# Designing a minibinder for a Pseudomonas Cro/CI family transcriptional regulator

Target sequence: MNLRLAIGAVLRTLRSKEKRTRESLAEASSHTYLARLEHGKSGITVEKLELISETFGISPLTFLTLALATSKGETIDSLLRQTRTELDEFEADGGLDTITNQVKDGKLVTRLPGRQIDSQRLENVLKCKAQGMTQKMTAESLGISKQTVNKLWTRGKE

Starting binder, the first template: SNLSPEEVRELRRRLREAQAEWARALRAYEEGLARGISERGRLLGEDGLESIAKEMAEIERALA

This is the structural model for those sequences.
Amino acid sequence: MNLRLAIGAVLRTLRSKEKRTRESLAEASSHTYLARLEHGKSGITVEKLELISETFGISPLTFLTLALATSKGETIDSLLRQTRTELDEFEADGGLDTITNQVKDGKLVTRLPGRQIDSQRLENVLKCKAQGMTQKMTAESLGISKQTVNKLWTRGKE
Amino acid sequence: SNLSPEEVRELRRRLREAQAEWARALRAYEEGLARGISERGRLLGEDGLESIAKEMAEIERALA
Repeated sequence: MNLRLAIGAVLRTLRSKEKRTRESLAEASSHTYLARLEHGKSGITVEKLELISETFGISPLTFLTLALATSKGETIDSLLRQTRTELDEFEADGGLDTITNQVKDGKLVTRLPGRQIDSQRLENVLKCKAQGMTQKMTAESLGISKQTVNKLWTRGKE
Repeated sequence: SNLSPEEVRELRRRLREAQAEWARALRAYEEGLARGISERGRLLGEDGLESIAKEMAEIERALA
């Protein structure tokens, strides 16, 4: 089932469970958008998902979980376990601090374009360097090229 | 684009239906403003009009 239809099905279900009309949920001018969402005729922004979820007294995470479970045919429990695992791994690597560091004075910091480097590979190279290994020994130990080790070795100078 | 006559007929039918929906949605929006709708009602009313306008624009591009 496509995600737009799943969102519409969740929205219709939430409205019927709350015993609310479109008028009680939103004013008459809002009926068009809600009807188009229900029928998969419109996409929804994250900001609108949050606004509509608040109307039903649920988090946007709850709304999205229901929609994804319906769309993918997965259990809610499976989705939440996967999410918990991904968040735990992200937090363990300092990912929350990294996100915070992207923002300064209410704006995203400016960054130069560049290739992404596997953060695990970088960490492993820097650990070998800190142990006093040569670049050659590090390349052999980690199973990566000397050129790759050299590139990562110089990023560790700071 | 290379549309069949049946495809053109269907697109024109959809366009007329979207135009009728636009007229009803615009009336509901204007009536809501006159009654003093909430900020939420105003924003969702605008989203409804935008959704219809996007569909009409897509159909018009397909017919061009």

Every structure and outcome here is a computer prediction, not a laboratory measurement.

## 1. R40I

Q: What does R40I, in the binder's second helix, do?

A: Predicted binding is greatly reduced. The arginine rests against target L51, whereas the isoleucine variant cannot be placed reliably on the target, which leaves the cause open. The template is kept.

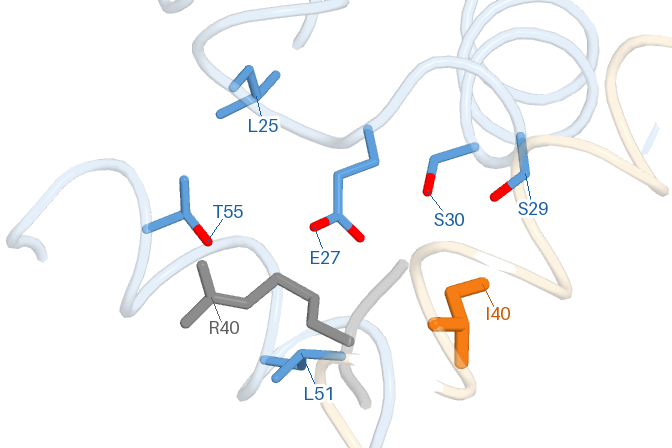
R40I overlaid on the template's pose near target L51 and T55, with the old side chain gray, the new one orange and target residues blue. Throughout, dashed lines are the polar contacts of just the one model drawn; the discussion ignores those that don't recur across predictions.

## 2. D47W

Q: How does D47W, farther along helix 2, fare?

A: It is expected to enhance affinity greatly. The aspartate touches target Y33 and forms a salt bridge with target K48. Tryptophan gives up the charge pair but keeps both neighbours and reaches target L51, so a broad nonpolar ring probably suits this patch better. This variant becomes the template.

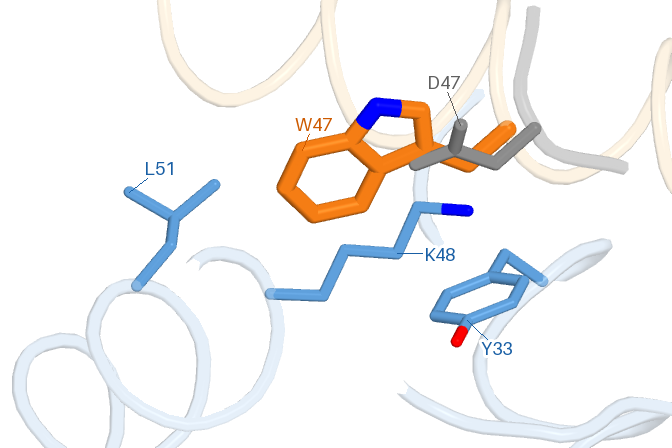
D47W beside target Y33, K48 and L51.

## 3. R40L, G41Q, L44M

Q: What happens when helix 2 takes R40L, G41Q and L44M together?

A: Predicted binding falls sharply, and the template stands. In the template, binder R40 contacts target L51 and T55, the G41 backbone hydrogen-bonds to target S29, and L44 meets target S30. The variant has no dependable bound model, and no single mutation can be blamed.

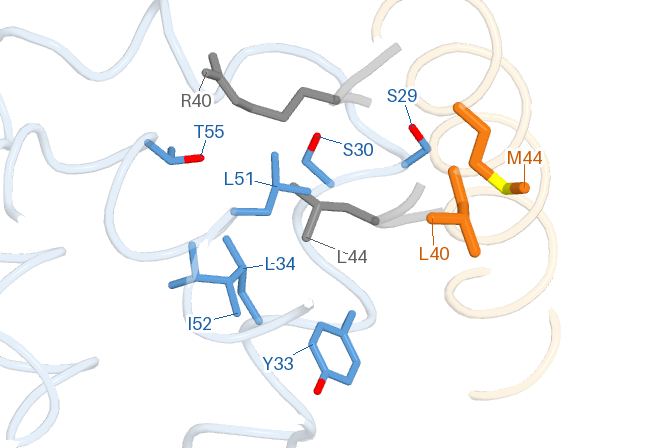
R40L and L44M overlaid on the template's pose near target S30, L51 and T55.

## 4. L43V, L44Y, E50W

Q: What about L43V, L44Y and E50W in the same helix?

A: The set is expected to reduce affinity greatly and is dropped. The shorter valine only grazes target L51, which leucine covered. Tyrosine keeps target S30 and adds target L34, L51 and a hydrogen bond to T55, but binder R40 stops leaning on T55. Position 50 goes from brushing target K48 to having no stable partner. New contacts need not mean a better fit.

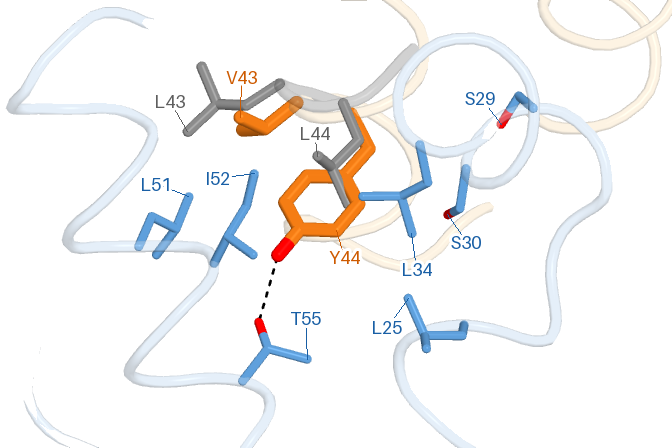
L44Y and L43V among target S30, L34, L51 and T55.

## 5. E21V, L44F, E55M

Q: How does E21V in helix 1 combine with L44F and E55M in helix 2?

A: Predicted binding is much reduced, so the template stays. No reliable pose emerges. Both binder glutamates form salt bridges with target R36, which nonpolar replacements cannot do. That is a plausible cause, although phenylalanine replacing the leucine beside target S30 may also contribute.

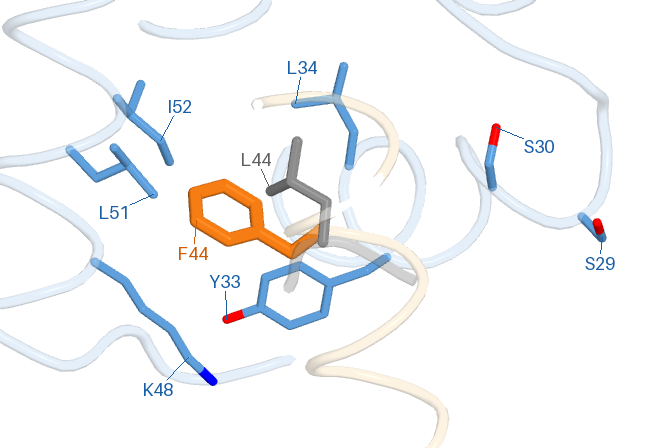
L44F near target S30, Y33 and L51.

## 6. A28E

Q: What is the effect of A28E in the binder's first helix?

A: Predicted binding is essentially unchanged. Alanine and glutamate both touch the target's own A28. Binder E50 gains a salt bridge to target K48 without evident benefit, and the mutation is not carried forward.

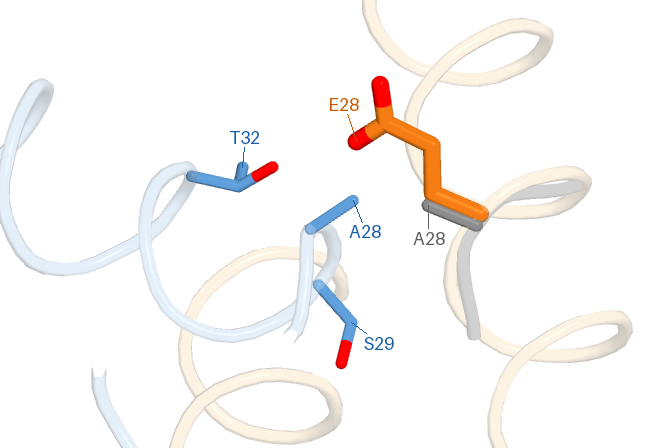
Binder A28E facing target A28, S29 and T32.

## 7. A28L, R40I, G45A

Q: What follows from A28L in helix 1 with R40I and G45A in helix 2?

A: Predicted binding is improved, making this the template. The binder settles differently. Its L28 extends from target A28 to S29, and its A45 sits against S29, which glycine only skimmed. Position 40 leaves target L51 and T55 for L14, R15, E18, I52 and F56, while binder S38 trades hydrogen bonds with target E27 for one with E18.

Added nonpolar packing may help, but the credit cannot be divided. R40I alone was harmful in variant 1, so its effect appears to depend on context.

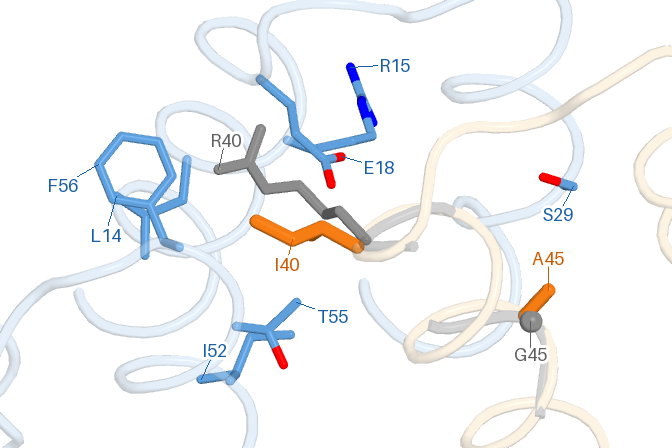
R40I and G45A near target L14, E18, S29 and F56, with the old binder overlaid on the new pose.

## 8. L44M

Q: What does the helix 2 mutation L44M do alone?

A: It is expected to reduce affinity, so leucine stays. Both side chains contact target R15, S30 and Y33, but methionine exchanges target L11 for L34. Binder L28, E31 and S38 also lose contacts. Branched leucine may fit this space better than a flexible chain.

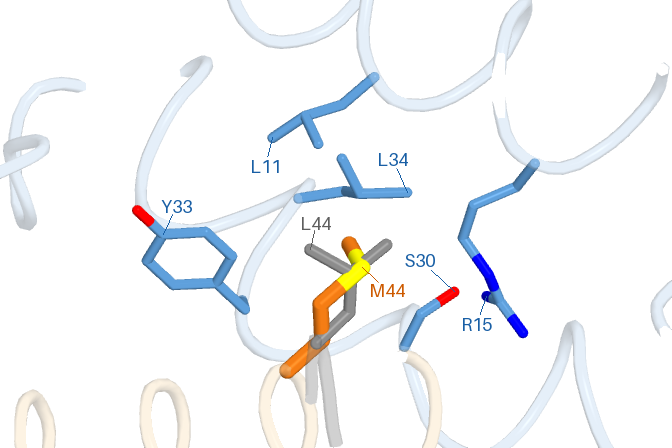
L44M among target L11, R15, S30, Y33 and L34.

## 9. G32Y, R35Y, S51E

Q: How do G32Y and R35Y in helix 1 fare with S51E in helix 2?

A: Predicted binding drops steeply, and none is kept. Binder Y32 spreads over target L25, A26 and S29, where glycine hardly reached L25. Binder Y35 lies against target R22, removing a like-charge pairing but leaving L25. Position 51 abandons its hydrogen bonds with target R36 for contacts with Y33 and S42, and binder I52 loses R36 too. Those losses may outweigh the aromatic gains.

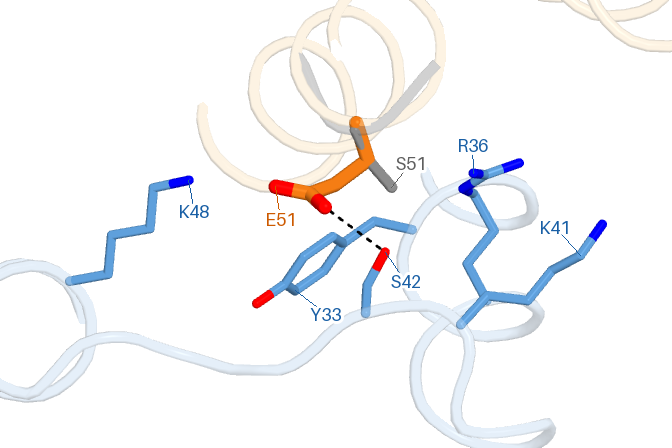
S51E near target Y33, R36 and S42.

## 10. R35Q

Q: What comes of R35Q in helix 1?

A: Predicted binding stays about the same, and the template is retained. Glutamine keeps the contact with target L25 and removes the positive charge near target R22. Any relief may be offset by contacts lost at binder L28 and E31.

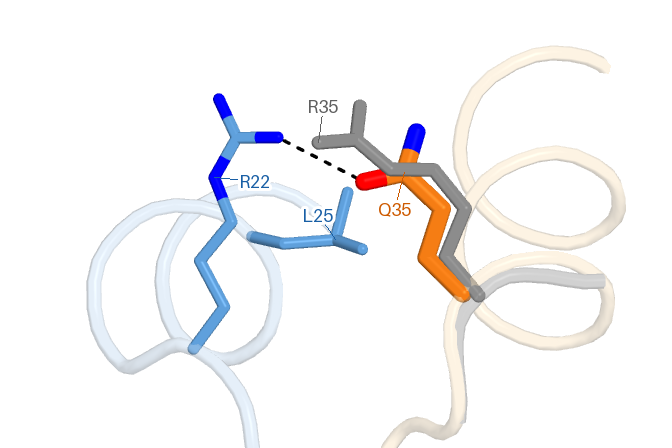
R35Q beside target R22 and L25.

## 11. L43K

Q: How does the design respond to L43K in helix 2?

A: The mutation is expected to enhance affinity and enters the template. Leucine touches target L51, I52 and T55, while lysine keeps only L51. The binder repositions, so that its R35 forms a salt bridge with target E27 and its E21 lies against target R36. The gain may come from this rearrangement, since lysine's own contacts do not explain it.

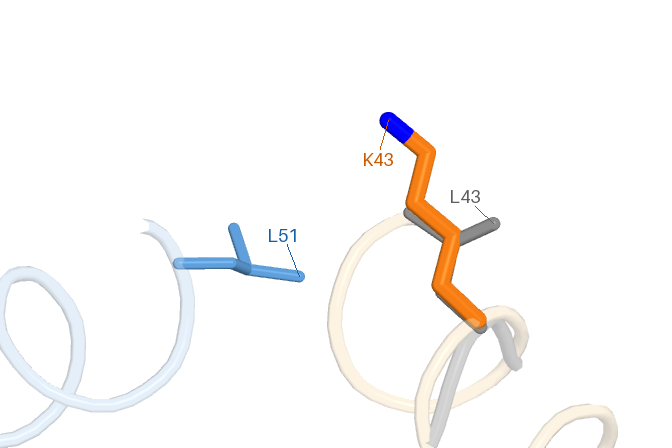
L43K beside target L51, with the old binder overlaid on the new pose.

## 12. E55R

Q: What does reversing a helix 2 charge with E55R do?

A: Predicted binding is greatly reduced, so glutamate remains. It forms a salt bridge with target R36, and an arginine would probably repel that residue. The variant yields no trustworthy pose in which to check this.

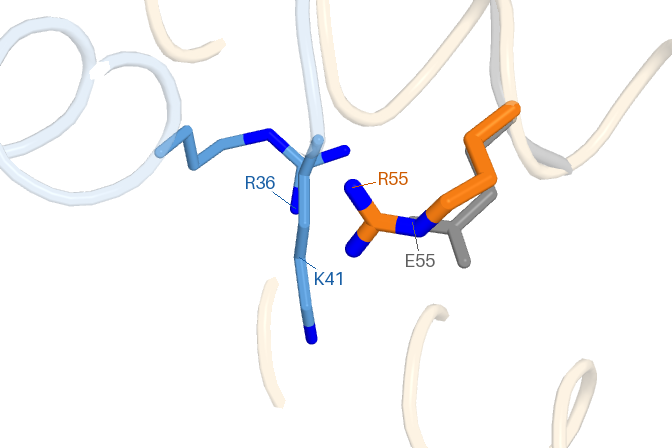
E55R overlaid on the template's pose near target R36 and K41.

## 13. S51K

Q: What about S51K, one helical turn earlier?

A: A large loss of affinity is expected, and serine is kept. It hydrogen-bonds to target R36 and S42, whereas the lysine variant's placement is uncertain. A long, positive side chain may both crowd and repel R36.

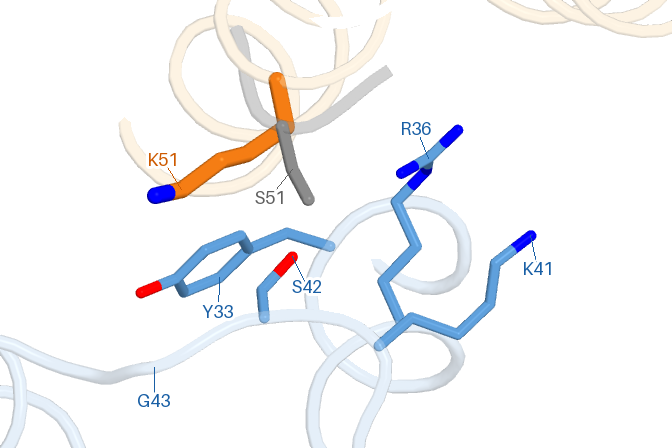
S51K near target Y33, R36 and S42.

## 14. I37K, G41S, A45Y

Q: What results from I37K in the binder's loop plus G41S and A45Y in helix 2?

A: Predicted binding is strongly reduced, and the template holds. Lysine turns a packing contact with target E27 into a salt bridge. However, serine lacks glycine's backbone hydrogen bonds to target S24 and S30, tyrosine scarcely meets target S29 where alanine nestled, and binder L28 loses target A28 and S29. Larger residues at 41 and 45 may prevent a close approach.

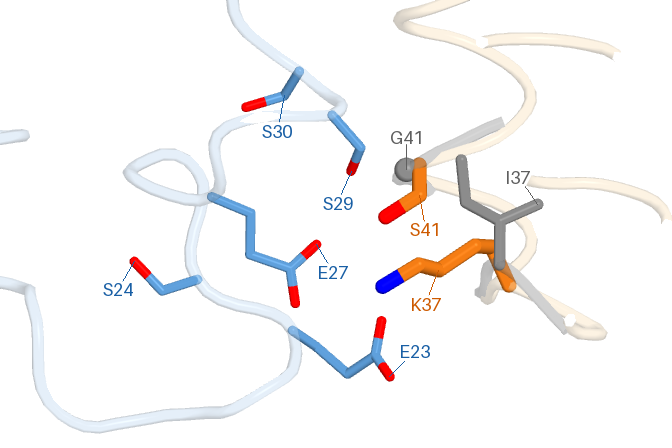
I37K and G41S near target S24, E27 and S30.

## 15. I40R, K43L, W47D

Q: What happens when I40R, K43L and W47D restore starting residues in helix 2?

A: They are expected to reduce affinity greatly and are discarded. Position 40 moves from target S24 to L51, while positions 43 and 47 both lose L51. Aspartate regains its salt bridge with target K48. The result fits the preference for tryptophan in variant 2, though it does not isolate it.

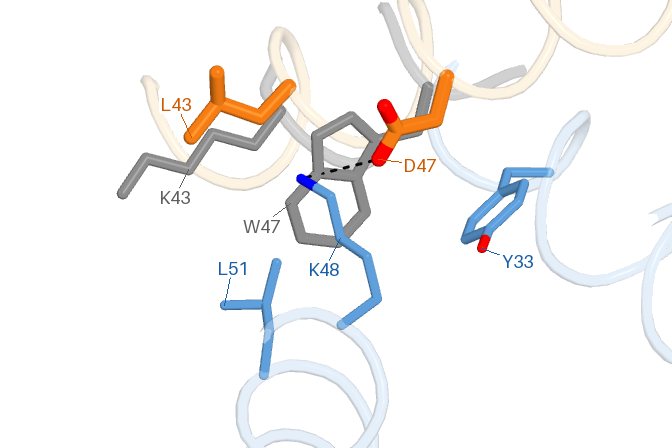
W47D and K43L beside target Y33, K48 and L51.

## 16. E21D

Q: What is the effect of E21D in helix 1?

A: Predicted binding is greatly reduced, so glutamate stays. It forms a salt bridge with target R36, while aspartate makes no lasting target contact. Binder R35 also loses target E27, and binder S38 its hydrogen bond to target S24. Aspartate has the same charge but is one carbon shorter, so reach seems to matter.

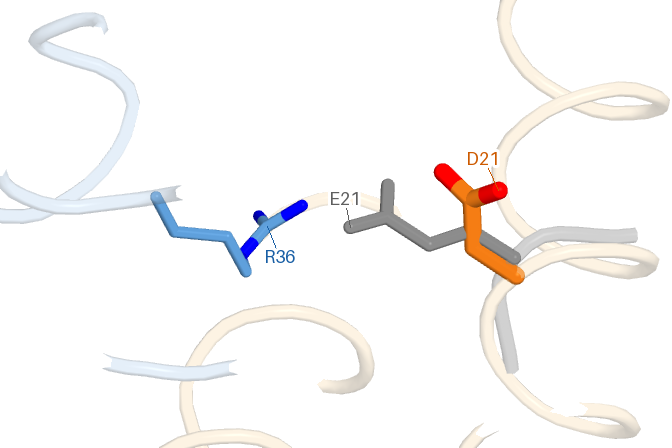
E21D near target R36.

## What this target wants

The best design is variant 11, which carries A28L, R40I, L43K, G45A and D47W. Its predicted binding is greatly improved over the start, and its interface is modelled with confidence.

Final sequence: SNLSPEEVRELRRRLREAQAEWARALRLYEEGLARGISEIGRKLAEWGLESIAKEMAEIERALA

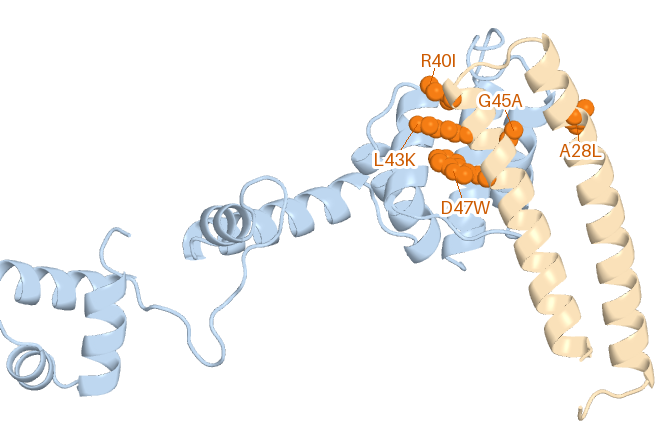
The final complex, with the target pale blue, the binder pale orange and side chains that differ from the start as orange spheres.

The predictions favor a large aromatic side chain at binder position 47, spanning target Y33, K48 and L51. Around target R36, they favor glutamates at binder 21 and 55 and a small hydrogen-bonding serine at 51.

Along target S24 to S30, the favored binder has G41 and A45 allowing close approach, with nonpolar L28, I40 and L44 nearby, although the support for 28, 40, 41 and 45 comes from combined mutations. Lysine is preferred to leucine at binder 43, possibly through its effect on the pose.

The predictions argue against positive charge at binder 51 or 55, a shorter acid at 21 and methionine at 44. With less certainty, they also disfavor aromatic rings at 44 and added bulk at 41 and 45.